# Shaping a minibinder for a DUF7716 protein

A methionine at the very start of the target chain marks this binding site, beside an exposed strand edge and a short helix. The target is a DUF7716 domain-containing protein from Gammaproteobacteria.

Target sequence: MRLESNLENVMSEIDSFEWNLYAYIYPDNSICMSSLILIIDDAEEERGDDDEPIYPVAKGYKSFLSVADLQSIKSNLLEQKPDYSQNELLSAVMHYYENDAFILINS

Starting 63-residue minibinder: MEPPRLLYEYPESPDTRVYRIELPSGRRATLIVRDPDRLVDERGRPFRSASDLVYYLYLRLFR

This is the structural model for those sequences.
């Protein structure tokens, strides 16, 4: 089974998700809070010759981040700035995606 | 945990069914399910309704 939503909703509820799920993102535009997110269980998906899950790729999604990564990003940001904004949350997610490291916020 | 509300459903393909749901938070999401007619509960019984199926699947995505 698969859940389609957007980045804002996913991050709002991320602590409630099972940690072992994986997020795919639809690359229609620059990544933003309205970006489409497909949550899947990688173990349940058939894979093609390139070892990518067939369904997300066929629908135009690309690999993004694990749910465990997204949970860690939100927890790390909350520890740095408990009153973070939605823009700061987006920046934290994008920083981790691009750099494989948590963002550092100077307040 | 309050169950999600099933808004509507439709077949995407012969083996895949789509369920549009409203979460307890009021937010909306889409479940995409392969071969839902083959799914069974913990006792091996088919679900009585799409709403019961959606509730079961929701619980498996969320802890």
């Amino acid at each position: 089974m698969r859940l389609e939503s957007n980045l804002e909703n996913v991050m709002s509820e991320i602590d409630s998700f099972e940690w072992n799920l994986y997020a795919y993102i639809y690359p229609d535009n620059s990544i933003c809070m309205s970006s489409l997110i497909l949550i899947i269980d990688d173990a349940e998906e058939e894979r093609g010759d390139d070892d990518e899950p067939i369904y997300p790729v066929a629908k135009g999604y690309k690999s993004f981040l694990s749910v465990a990564d997204l949970q860690s990003i939100k927890s790390n940001l909350l520890e740095q700035k408990p009153d973070y904004s939605q823009n700061e949350l987006l920046s934290a997610v994008m920083h981790y995606y691009e750099n494989d490291a948590f963002i550092l916020i100077n307040s | 945990m309050e169950p999600p509300r099933l808004l509507y459903e439709y077949p995407e393909s012969p083996d895949t069914r789509v369920y549009r749901i409203e979460l307890p938070s009021g937010r909306r999401a889409t479940l995409i399910v392969r071969d839902p007619d083959r799914l069974v509960d913990e006792r091996g019984r088919p679900f009585r309704s799409a709403s019961d199926l959606v509730y079961y699947l929701y619980l498996r995505l969320f802890r």

All structures and binding outcomes here are predictions, with no measured affinities behind them. Each design mutates the template, meaning the best design so far.

## Design 1: R63M

Problem: The binder's last residue, R63, hydrogen-bonds to the backbone of target S16 and F17. What does methionine do here?

Solution: The predicted effect is negative. No reliable pose emerges, perhaps because methionine's side chain cannot donate hydrogen bonds.

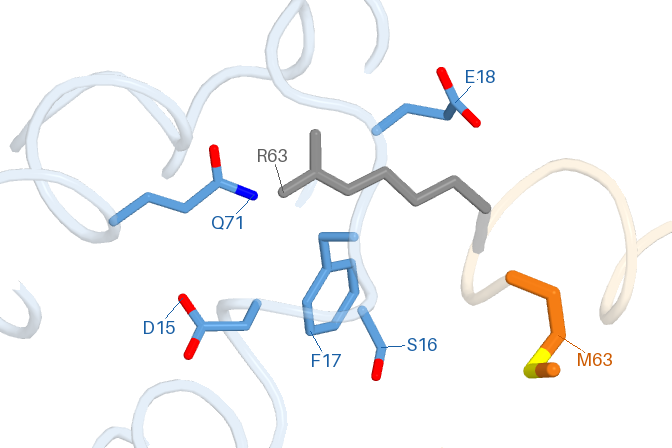
R63M overlaid on the template pose near target S16 and F17, with the old side chain gray, the new orange and target residues blue. Dashes in these pictures mark polar contacts in a single prediction; only those that persist from model to model count as bonds in the text.

## Design 2: I32E

Problem: On the binder's third strand, I32 pairs backbones with target R2 and rests against R2 and Y55. How does glutamate fare?

Solution: It is predicted to impair binding, and docking is uncertain. A charge probably suits this nonpolar contact poorly.

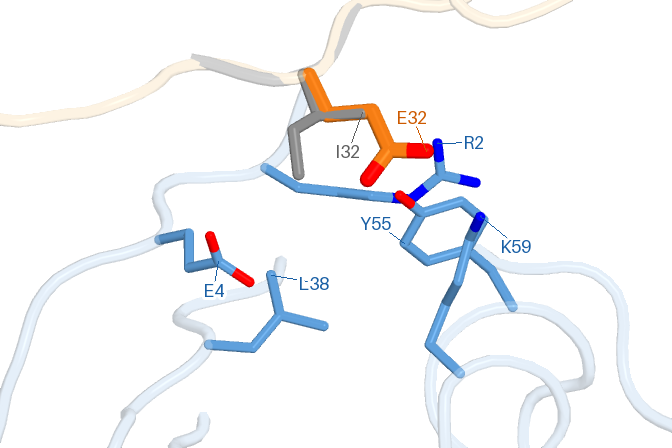
I32E overlaid on the template pose near target R2 and Y55.

## Design 3: F62R

Problem: Binder loop residue F62 lies against target S16 and F17. What happens with arginine?

Solution: Predicted binding weakens, with no dependable pose. Lost aromatic packing is a plausible cause.

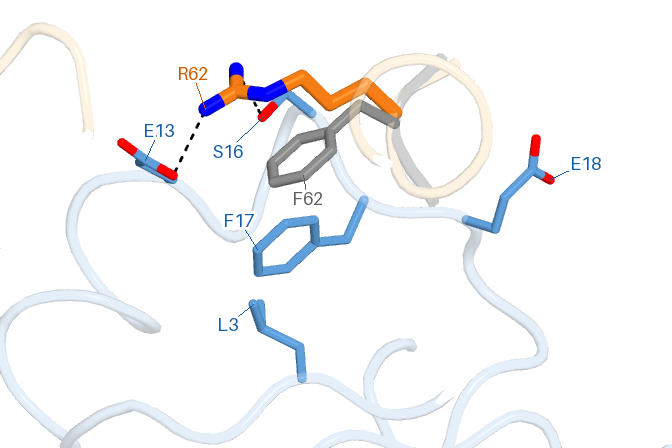
F62R near target L3, S16 and F17.

## Design 4: L31F and R60I

Problem: Binder strand residue L31 contacts target L3, while R60, on the binder's helix, grazes target M1 and E18. What do phenylalanine and isoleucine bring?

Solution: Together they are predicted to impair binding, leaving the pose unresolved. The ring may crowd the strand, but neither mutation is tested alone.

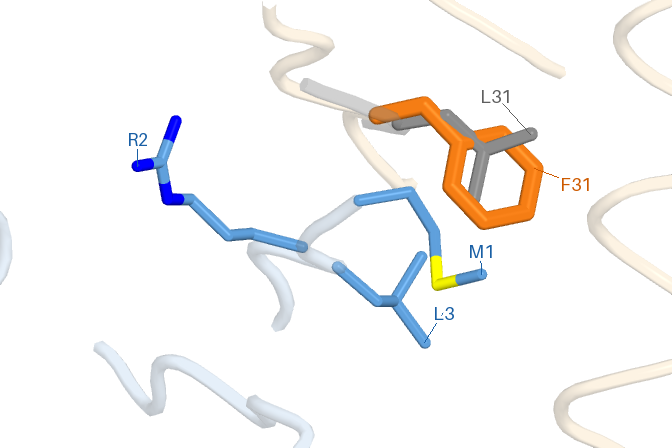
L31F near target M1, R2 and L3.

## Design 5: E12L

Problem: On the binder's first strand, E12 hydrogen-bonds to target Y55 and forms a salt bridge with target K59. How does leucine compare?

Solution: Its predicted effect is negative. Placement is uncertain, probably because leucine can make neither polar interaction.

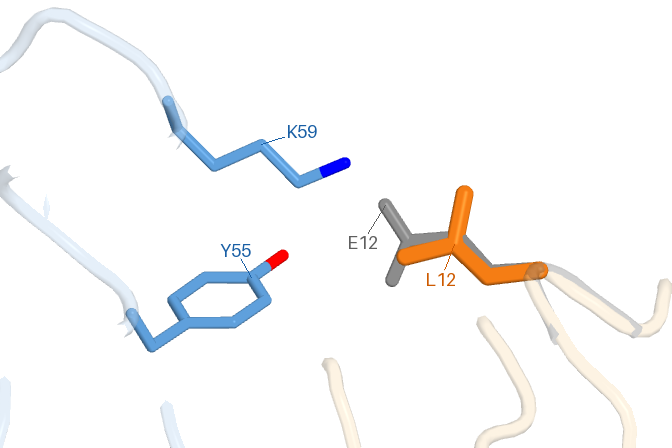
E12L overlaid on the template pose near target Y55 and K59.

## Design 6: A29V

Problem: Binder A29, on the third strand, brushes target L3 and E4. What follows from a larger side chain?

Solution: Valine is predicted to impair binding and yields no trustworthy pose. There may be too little room for its branch.

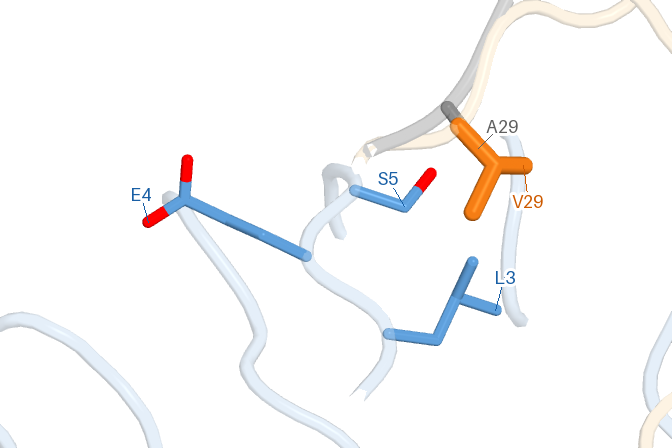
A29V overlaid on the template pose near target L3, E4 and S5.

## Design 7: R28E

Problem: On the same strand, binder R28 only skims target N9. What does reversing its charge do?

Solution: The predicted effect is strongly positive, and this becomes the template. E28 merely grazes target S5 and N9, but target E13 gains a hydrogen bond from binder S25, plus packing and a salt bridge from binder R27. The benefit seems indirect, perhaps through repositioned neighbours.

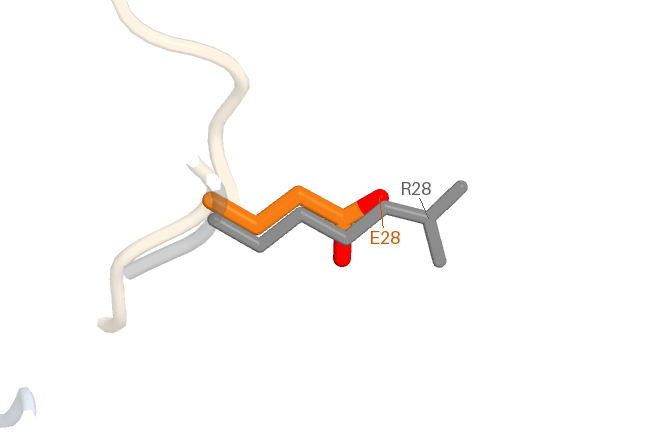
R28E, with no target residue close enough to draw.

## Design 8: E28K and R60M

Problem: Binder E28 grazes target S5 and N9, while binder R60 now contacts target M1 and forms a salt bridge with target E44. How do lysine and methionine fare?

Solution: Predicted binding falls sharply, and no reliable pose remains. Restoring positive charge at 28, losing the bridge, or both could be responsible.

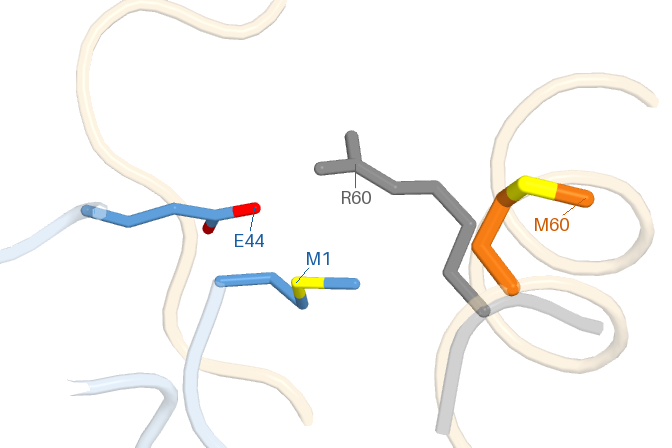
R60M overlaid on the template pose near target M1 and E44.

## Design 9: L23I

Problem: On the binder's second strand, L23 leans on target E13. What does its isomer do?

Solution: Isoleucine is predicted to impair binding. It only brushes target N9, and binder S25 and R27 also let go of E13. These losses apparently outweigh new contacts from binder R27 to target E8 and binder L61 to target F17.

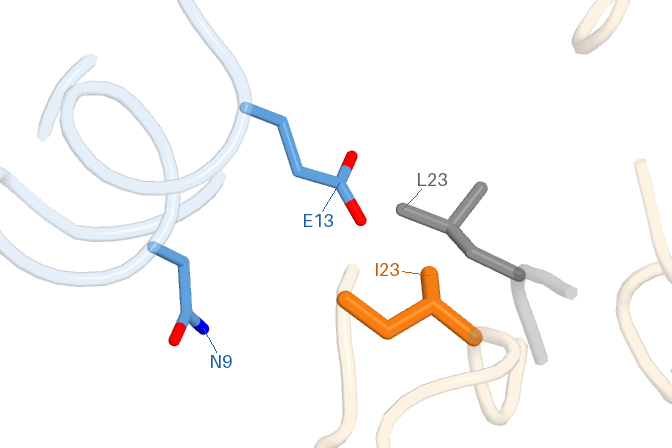
L23I near target N9 and E13.

## Design 10: R27H

Problem: Binder R27 lies along the target helix, hydrogen-bonding to its N9 and S12 and pairing charges with its E13. How does histidine compare?

Solution: The predicted effect is negative. H27 contacts N9 and hydrogen-bonds to E13, but loses S12 and the salt bridge. Its rigid, polar ring may offer too little in return.

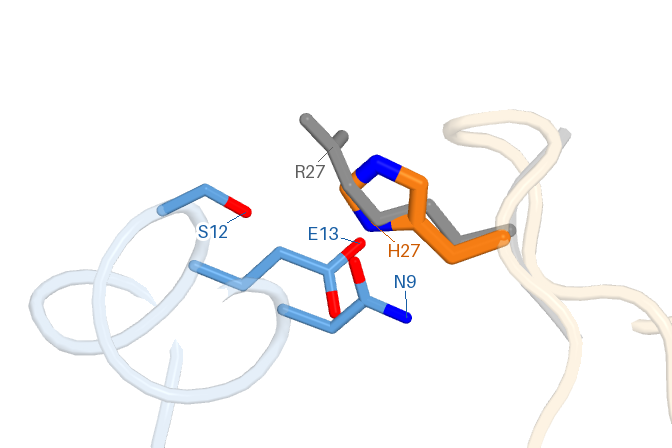
R27H near target N9, S12 and E13.

## Design 11: L31K and R34E

Problem: Binder L31 touches target L3, and binder R34, farther along the strand, forms a salt bridge with target E46. What do lysine and glutamate do together?

Solution: They are predicted to impair binding severely, with no credible pose. A charge against nonpolar L3 is the likelier culprit, though L31K is not isolated.

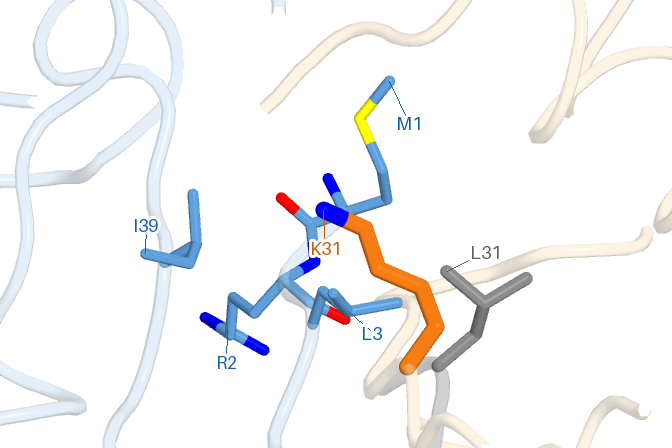
L31K overlaid on the template pose near target M1 and L3.

## Design 12: R34E and L61F

Problem: Binder R34 pairs with target E46. Binder helix residue L61 contacts target M1, L3 and L21 and shares a backbone hydrogen bond with target E18. What happens with glutamate and phenylalanine?

Solution: The pair is predicted to improve binding and joins the template. E34 forms a salt bridge with target R2, while F61 keeps leucine's contacts and adds target R2, I39 and I40. Either charge matching or wider packing could explain the gain.

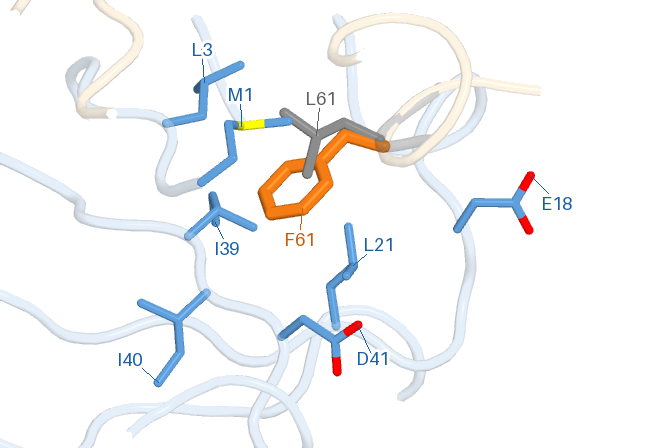
L61F near target M1, L3, L21, I39 and I40.

## Design 13: I32D

Problem: Binder I32 still pairs backbones with target R2 and rests on target Y55. How does aspartate fare?

Solution: The predicted effect is strongly negative, and docking is uncertain. As with glutamate, a carboxylate probably cannot replace nonpolar packing on the tyrosine.

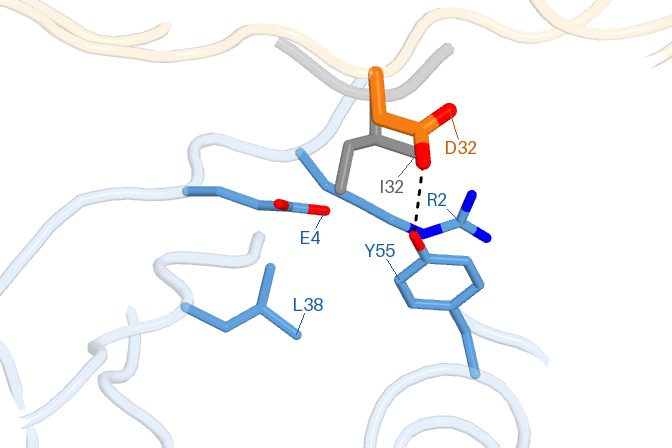
I32D near target R2, E4 and Y55.

## Design 14: R27L

Problem: Binder R27 makes polar and packing contacts with target N9, S12 and E13. What does leucine do in its place?

Solution: Predicted binding improves, so R27L is carried forward. L27 sits against N9 and E13 without arginine's polar bonds. Contacts alone do not explain the gain, though leucine may shed water more cheaply than arginine or histidine.

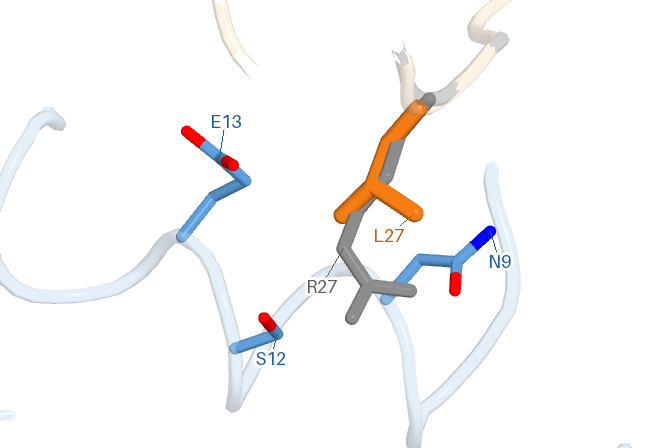
R27L near target N9, S12 and E13.

## Design 15: L31K and F61H

Problem: Binder L31 meets target L3, and binder F61 covers the patch around target M1, L3, L21 and I39. How do lysine and histidine compare?

Solution: A large loss of binding is predicted, with no dependable pose. Both put polar groups on a greasy surface, so either may contribute.

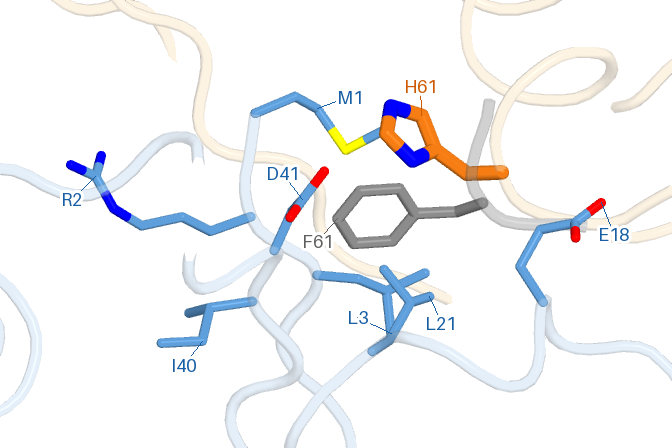
F61H overlaid on the template pose near target M1, L3 and L21.

## Design 16: T30R and F62Q

Problem: Binder T30 pairs backbones with target E4, and binder F62 contacts target L3, S16 and F17. What do arginine and glutamine bring?

Solution: Their predicted effect is negative. R30 adds a salt bridge to E4 and Q62 hydrogen-bonds to S16, but the aromatic packing disappears. That loss may dominate, consistent with F62R.

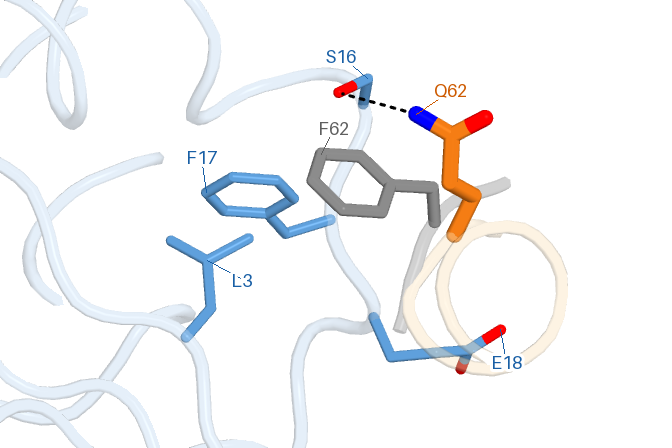
F62Q near target L3, S16 and F17.

## Design 17: I32T and F61L

Problem: Binder I32 rests on target Y55, while binder F61 spans the patch around target M1 and L21. What happens with threonine and leucine?

Solution: They are predicted to impair binding greatly. T32 keeps isoleucine's contacts, while L61 gives up target R2, I39 and I40. Added polarity or reduced packing could be responsible, and this design cannot separate them.

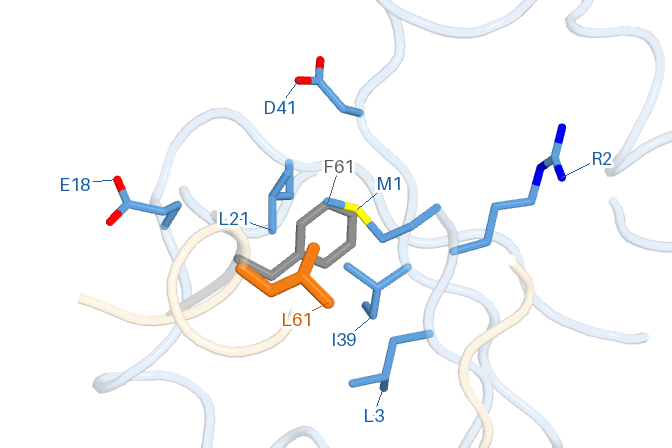
F61L near target M1, L3, L21 and I39.

## Design 18: L57V and F61L

Problem: On the binder's helix, L57 touches target M1 and F61 covers the adjoining patch. What follows from shrinking both?

Solution: The predicted effect is positive, and both mutations are kept. V57 still touches M1, and L61 retains target L21 and the backbone bond to target E18. Binder R60 gains packing on M1, and binder E12 on target Y55. Valine may let the helix settle better, though it is not tested alone. Since F61L is tolerated here, I32T looks the likelier cause of the previous loss.

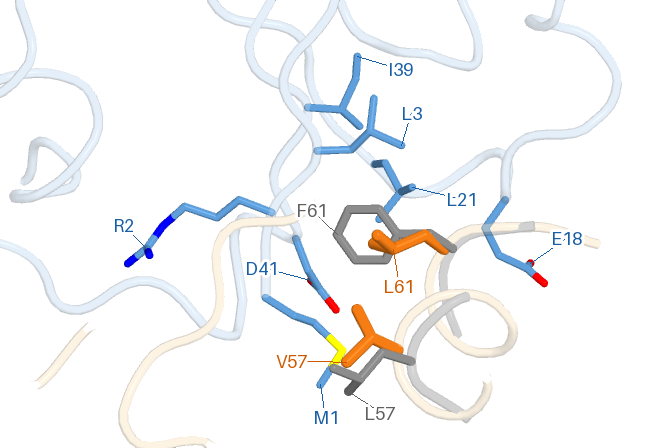
F61L and L57V near target M1, E18 and L21.

## What this target wants

Design 18 ranks best overall, with predicted binding far better than the start. It carries R27L, R28E, R34E and L57V, with position 61 back at leucine.

Final sequence: MEPPRLLYEYPESPDTRVYRIELPSGLEATLIVEDPDRLVDERGRPFRSASDLVYYVYLRLFR

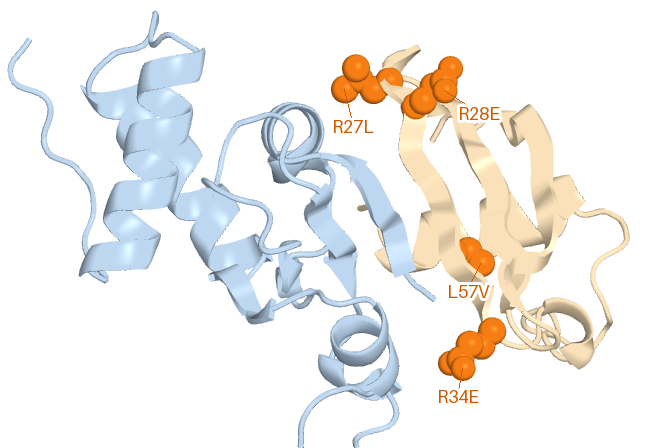
The final complex, with the target pale blue, the binder pale orange and side chains that differ from the start as orange spheres.

The predictions favor a binder strand that pairs with target E4 and R2 through the backbones of positions 30 and 32. Its side chains are best kept nonpolar where they meet target L3 and Y55: alanine at 29, leucine at 31 and isoleucine at 32.

Against the target helix, they favor binder leucines at 23 and 27, with S25 as a hydrogen-bond partner. Binder V57, leucine or phenylalanine at 61, and F62 cover the nonpolar surface of target M1, L3, F17 and L21. Charged residues complete the interface: binder E12 faces target K59, binder E34 faces target R2, and binder R63 bonds to the target's backbone. Glutamate is favored at binder position 28 despite little direct contact.

The predictions argue against polar or charged side chains at binder positions 31, 32 and 62, a positive charge at 28, histidine at 27, and β-branched residues at 23 or 29. The advice for positions 31, 34, 57 and 61 is less certain, because it rests on paired mutations.